Engineer: The target is tubulin-specific chaperone A from leotiomyceta: MAPPSKIAIATGSVLRLVKEEASYHKEIAQQEERITKLEASAGDENKEYTLRQEKQALAETRNVLPSMKTKISAALEKLEEALEANRDGGAEASAEDISKAEEAVAKGKEALGQAS

The starting nanobody, numbered sequentially rather than by an antibody scheme, is: QVQLQESGGGLVQAGGSLRLSCAASGNTFSINITGWYRQAPGKERELVASIFRSGTGDYADSVKGRFTISRDNAKNTVYLQMNSLKPEDTAVYYCAARTLRSPLSSDPDDPSAGYWGQGTQVTVSS

Computed backbone of the complex, before any changes:
């Protein structure tokens, strides 16, 4: 089987980063739920300490999101460059690769909040 | 500084099950996210499932409902239970681990790429 095209490689990078960034949002939701439940509980002598640690962990997880968006933006730029180069240099990428790349562009822009 | 050892791969008939293990050793304190990746010949390495230290897991759409990722923090081990296996699941499966701030990259020469195991072959025969 032939090696993946430049477009396919760049497509994979965007999709992996978008999926990874979505997993951070899932973790944040779980952290928020744990904090809400802990705040409502009667608790014991460690409640205040545990709550402070959970809130710090939530802040650390949230602080990762800007770097994820930067990486997604960079990967998206590379994918769009590969798509432009394919149009300029002749159609060596398959229609399937181009279709997947266009889907990945849409998902990358959605993750960045640019899908207006 | 961190070593990952996969085990549990092998040959299985379609519809069967395997359980992969990824044991981490060394300086594992900062490791927060562990994942299973797979690579079939001629294809890009793809994420199968990932799990945070907290237990929050996520899955590729192609394996949802069939695979379960779990962890035993006391043993520094992450498991992938693979049920209802299909020939399309045939690949080398890699374990990878990383810190919270270091998103995983497919470039093994990237210093921020995290730690990777050597891979274990899973072959699903029809």
């Amino acid at each position: 089987m032939a090696p993946p095209s430049k477009i396919a490689i760049a497509t994979g990078s965007v999709l992996r980063l978008v999926k990874e960034e979505a997993s951070y949002h899932k973790e944040i939701a779980q952290q928020e739920e744990r904090i809400t439940k802990l705040e409502a509980s009667a608790g014991d002598e460690n409640k205040e300490y545990t709550l402070r640690q959970e809130k710090q962990a939530l802040a650390e997880t949230r602080n990762v999101l800007p770097s994820m968006k930067t990486k997604i933006s960079a990967a998206l730029e590379k994918l769009e460059e590969a798509l432009e180069a394919n149009r300029d240099g002749g159609a060596e990428a398959s229609a399937e690769d181009i279709s997947k790349a266009e889907e990945a562009v849409a998902k990358g822009k959605e993750a960045l909040g640019q899908a207006s | 500084q961190v070593q990952l050892q996969e085990s549990g791969g092998g040959l299985v008939q379609a519809g069967g099950s395997l359980r992969l293990s990824c044991a981490a050793s060394g300086n594992t304190f900062s490791i927060n996210i562990t994942g299973w990746y797979r690579q079939a010949p001629g294809k890009e390495r793809e994420l199968v499932a990932s799990i945070f230290r907290s237990g929050t897991g996520d899955y590729a759409d192609s394996v949802k409902g069939r695979f379960t990722i779990s962890r035993d923090n006391a043993k520094n081990t992450v498991y992938l239970q693979m049920n209802s296996l299909k020939p399309e699941d045939t690949a080398v499966y890699y374990c990878a681990a990383r810190t919270l701030r270091s998103p995983l990259s497919s470039d093994p020469d990237d210093p921020s790429a995290g730690y990777w195991g050597q891979g274990t072959q899973v072959t699903v025969s029809s």

Analyst: Every structure and binding outcome here is a computed prediction, not a measurement.

Engineer: Binder F52, in CDR2, rests against target S23, Y24 and E27. Does the F52->T design bind more tightly than the starting one?

Analyst: No, far less tightly in the prediction. No reliable pose emerges, probably because threonine cannot cover the helix surface that the aromatic ring spans.

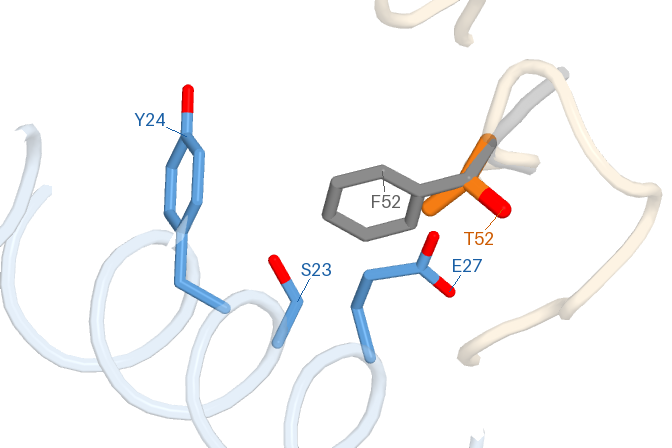
F52->T overlaid on the earlier pose near target S23, Y24 and E27, with the old side chain gray, the new orange and target residues blue. Here and below, any dashes link polar atoms that lie close in one sampled model; the discussion ignores those that don't recur across predictions.

Engineer: S106 in CDR3 only grazes target R16. Does S106->W weaken or strengthen the grip?

Analyst: It weakens the predicted grip greatly. Tryptophan merely brushes target E20, while binder I33 and L100 lose their hold on target Y24. Its bulk may unsettle the loop.

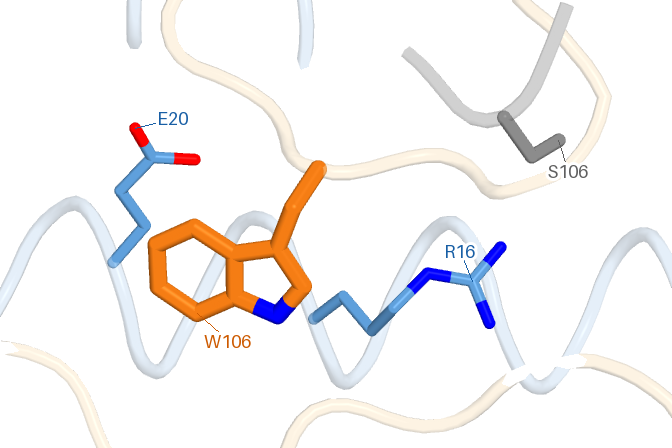
S106->W near target R16 and E20, with the old binder overlaid on the new pose.

Engineer: T56 in CDR2 lies against target K26, E27 and Q30, hydrogen-bonding to E27. With T56->L, is binding tightened or loosened?

Analyst: Sharply loosened, by the prediction, with no dependable pose. Leucine is larger and lacks the hydroxyl, which likely suits this polar patch poorly.

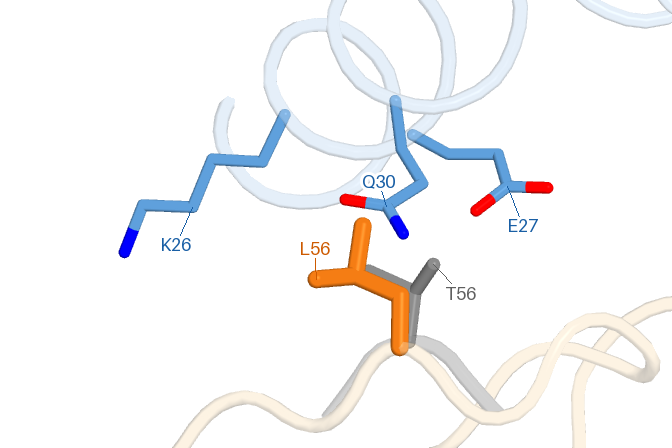
T56->L beside target K26, E27 and Q30.

Engineer: D58 in CDR2 forms a salt bridge with target K19. Does D58->L bind more tightly than the incumbent?

Analyst: No, predicted binding is much weaker, and the binder finds no convincing placement. Leucine offers neither charge nor hydrogen bonding, and either loss could matter.

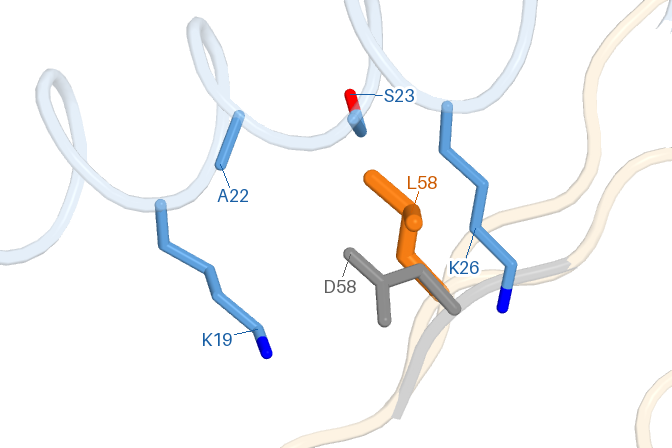
D58->L overlaid on the earlier pose near target K19, A22, S23 and K26.

Engineer: G57 in CDR2 makes a backbone hydrogen bond to target K26. Does G57->D weaken or strengthen the grip?

Analyst: It strengthens the predicted grip, and this design becomes the incumbent. The backbone bond stays, and framework L47 now meets target K19. Negative charge near target K26 may help, but no salt bridge appears, so the contacts explain the gain only partly.

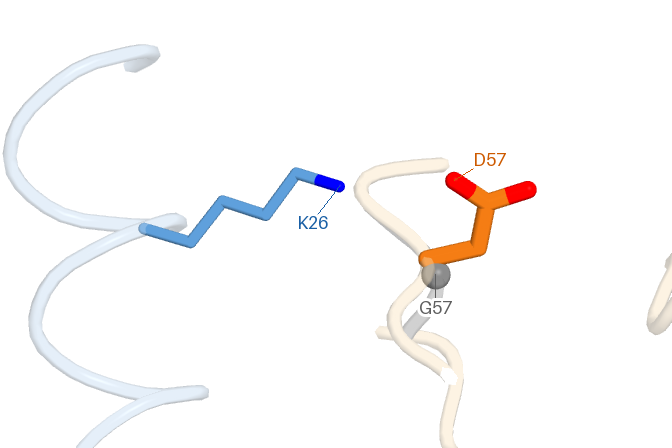
G57->D beside target K26.

Engineer: In this incumbent, D58 pairs with target K19 and hydrogen-bonds to target S23. With D58->Q, is binding tightened or loosened?

Analyst: Seemingly neither in the prediction, so D58 stays. Glutamine touches both residues and keeps the S23 bond. Binder D57 gains a salt bridge to target K26, while binder T56 leaves target Q30. Given the leucine result, polarity may matter more than charge here, though D57 could be compensating.

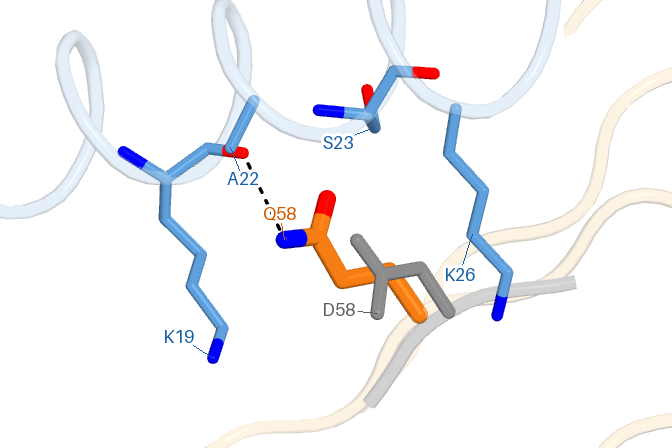
D58->Q among target K19, A22, S23 and K26.

Engineer: Back to T56, with its hydrogen bond to target E27 and contacts with target K26 and Q30. Does T56->Y bind more tightly than the incumbent?

Analyst: No, far less tightly as modelled, without a trustworthy pose. Tyrosine has a hydroxyl but holds it much farther out. Together with leucine, that suggests this site needs something compact.

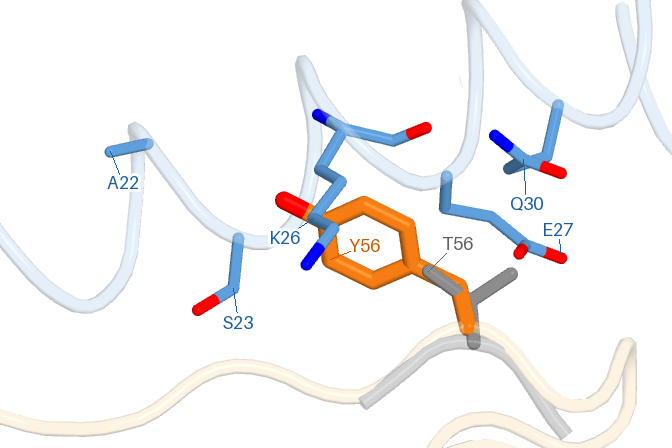
T56->Y overlaid on the earlier pose near target A22, S23, K26, E27 and Q30.

Engineer: S105 in CDR3 has no lasting contact with the target. Does S105->L weaken or strengthen the grip?

Analyst: Neither, the predicted grip is essentially unchanged, and serine stays. Binder L105 and S106 make backbone hydrogen bonds to target E20. Binder L104 reaches target M68 and K71, while binder P103 loses M68. The loop appears to rearrange without net benefit.

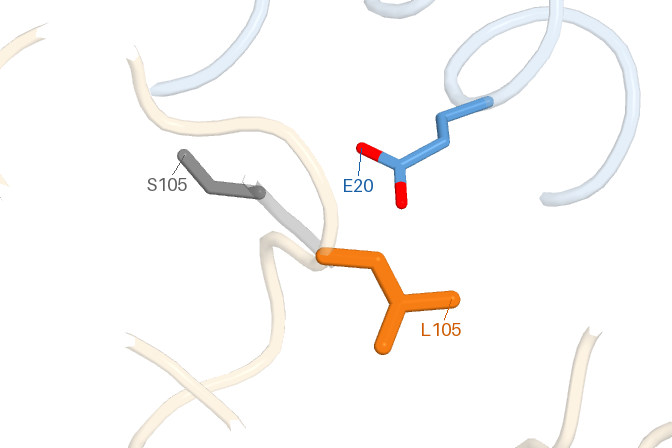
S105->L near target E20.

Engineer: L104 in CDR3 leans on target E20. With L104->W, is binding tightened or loosened?

Analyst: Greatly loosened, according to the prediction. The binder takes a different pose, where tryptophan holds no stable contact. The ring may not fit the space leucine occupies.

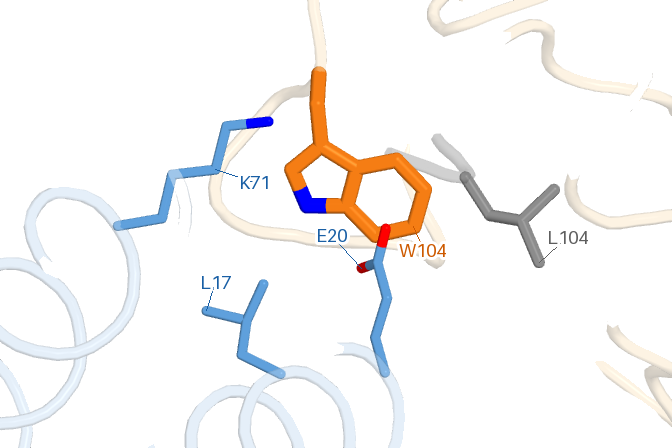
L104->W near target L17, E20 and K71, with the old binder overlaid on the new pose.

Engineer: L100 in CDR3 sits against target E60. Does L100->K bind more tightly than the incumbent?

Analyst: No, about as tightly in the prediction, so leucine remains. Lysine could in principle pair with that glutamate, but it makes no persistent contact. This side chain seems to contribute little.

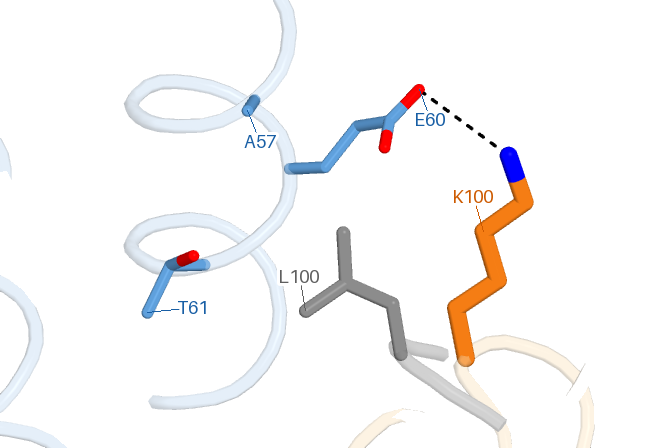
L100->K near target A57, E60 and T61.

Engineer: Y59 in CDR2 hydrogen-bonds to target K19 through its backbone. Does Y59->D weaken or strengthen the grip?

Analyst: It weakens the predicted grip. The backbone bond survives, so the contacts don't explain the loss. Tyrosine may support the binder's own structure, and a third consecutive aspartate could add repulsion.

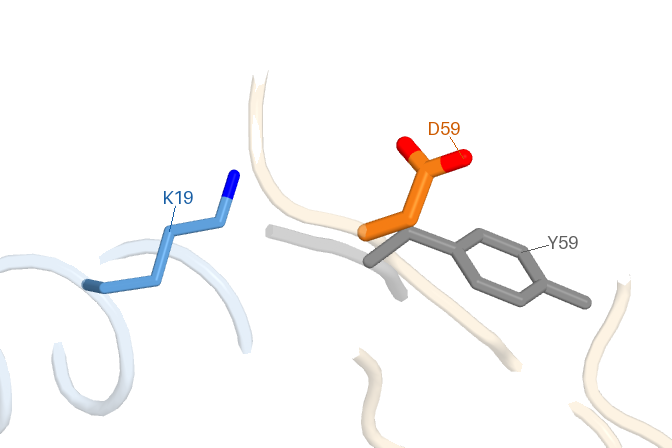
Y59->D beside target K19.

Engineer: I33 in CDR1 lightly touches target Y24. With I33->S, is binding tightened or loosened?

Analyst: Much loosened, as computed. The pose changes, and serine keeps no regular contact. So light a touch hardly explains that; isoleucine may also brace the neighbouring binder loops.

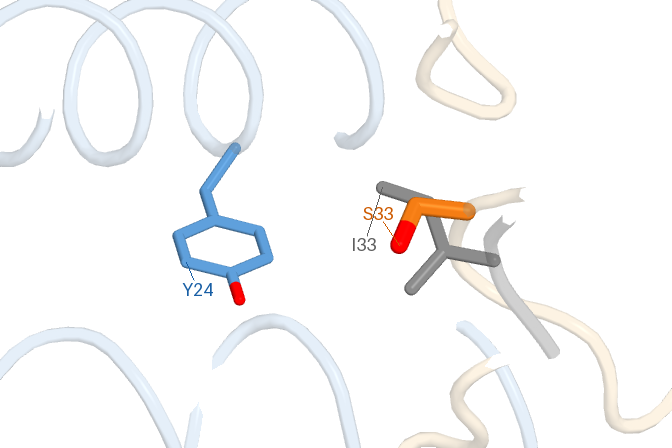
I33->S near target Y24.

Engineer: S54 in CDR2 hydrogen-bonds to target E27. Does S54->N bind more tightly than the incumbent?

Analyst: No, the prediction is far weaker and gives no credible pose. Asparagine can also donate a hydrogen bond, so the serine's short reach and geometry probably matter.

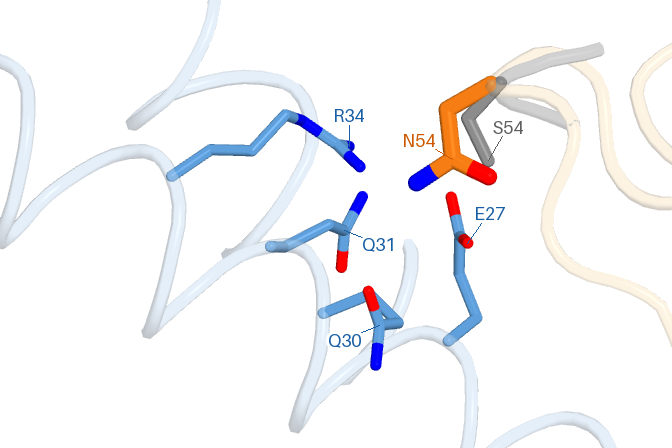
S54->N overlaid on the earlier pose near target E27, Q30, Q31 and R34.

Engineer: Return to L104, resting on target E20. Does L104->K weaken or strengthen the grip?

Analyst: It weakens the predicted grip severely. The binder docks differently, and lysine finds no consistent partner. An opposite charge apparently cannot substitute for leucine's fit.

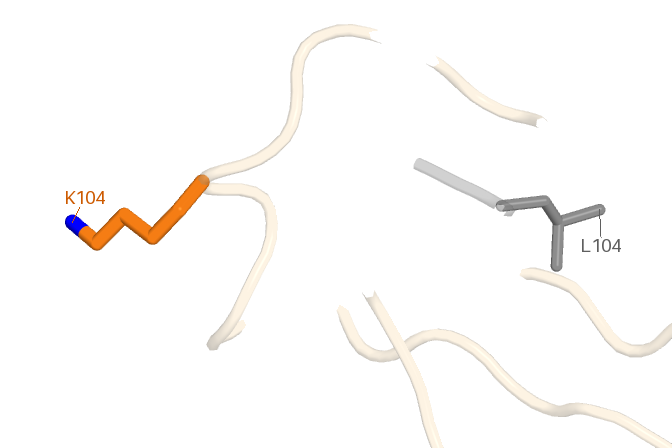
L104->K with the old binder overlaid on the new pose and no target residue close enough to draw.

Engineer: And with L104->G, which removes the side chain touching target E20, is binding tightened or loosened?

Analyst: Heavily loosened, by the prediction. Glycine's backbone bonds to E20, but the pose shifts. Binder N32, F52 and R53 gain contacts with target Y24, E20 and E27 respectively, while framework Y37, R45 and L47 lose theirs with target E20, R16 and K19. All three replacements suggest that leucine's size and shape hold the loop in position.

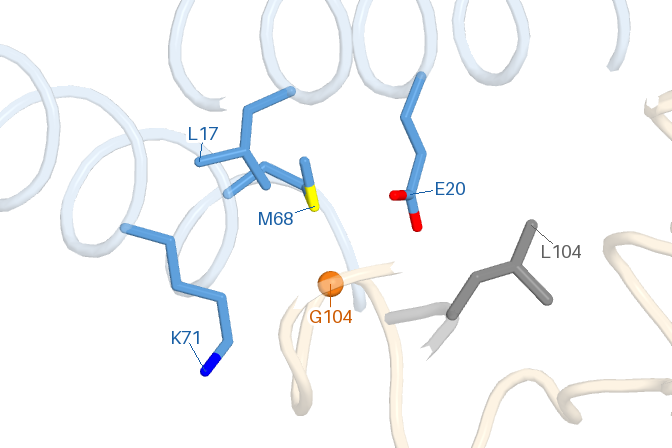
L104->G near target L17, E20, M68 and K71, with the old binder overlaid on the new pose.

Engineer: P103 in CDR3 lies against target M68 and K71. Does P103->W bind more tightly than the incumbent?

Analyst: Yes, more tightly in the prediction, and it becomes the incumbent. Tryptophan keeps both contacts, extends to target L17, E20, Y24 and V64, and hydrogen-bonds to Y24. Binder R98 also regains a salt bridge with target E20. The ring likely fills a partly hydrophobic groove between helices that proline only borders.

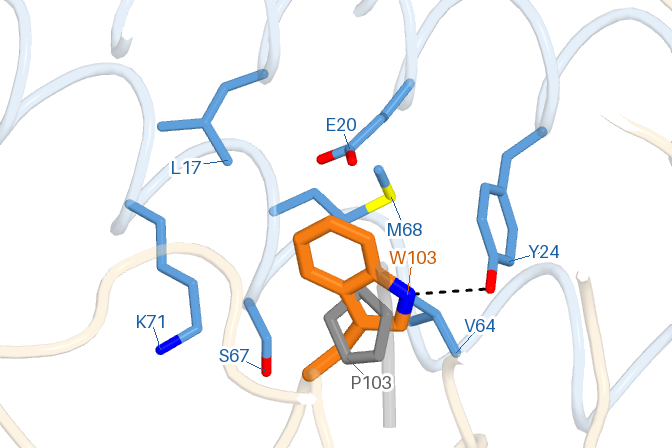
P103->W among target L17, E20, Y24, V64, S67, M68 and K71.

Engineer: Which design is best overall?

Analyst: The one carrying G57->D and P103->W. It is predicted to bind better than the start, with moderate confidence in its interface: QVQLQESGGGLVQAGGSLRLSCAASGNTFSINITGWYRQAPGKERELVASIFRSGTDDYADSVKGRFTISRDNAKNTVYLQMNSLKPEDTAVYYCAARTLRSWLSSDPDDPSAGYWGQGTQVTVSS

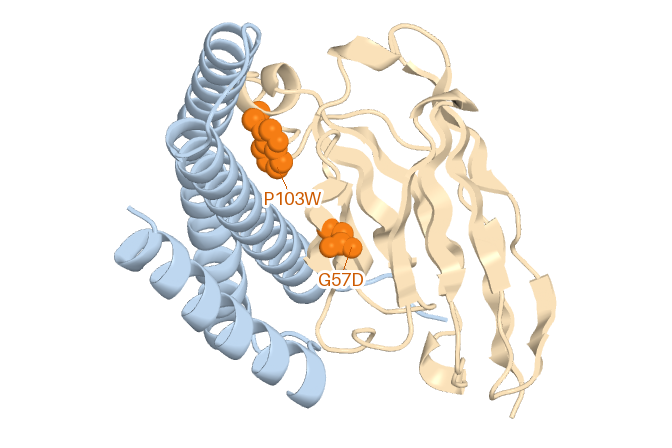
The final complex, with the target pale blue, the binder pale orange and the changed side chains as orange spheres.

Engineer: What does this target want from a binder?

Analyst: The predictions favor close coverage of the target helix from R16 to Q30. In CDR2, that means aromatic F52 against target S23 and Y24, the small hydroxyl side chains of S54 and T56 at target E27, aspartate at 57, a polar residue at 58 near target K19, and tyrosine kept at 59. In CDR3, they favor tryptophan at 103, reaching target L17, Y24, V64 and M68, with leucine beside it at 104. CDR1 does best keeping I33.

Binder positions 100 and 105 tolerate the edits tried, without gain. The predictions argue against shrinking 33 or 52, enlarging 54, 56 or 106, making 58 hydrophobic, or replacing L104. Added bulk seems to pay where there is a groove to fill, and a nearby opposite charge is not reason enough for an edit.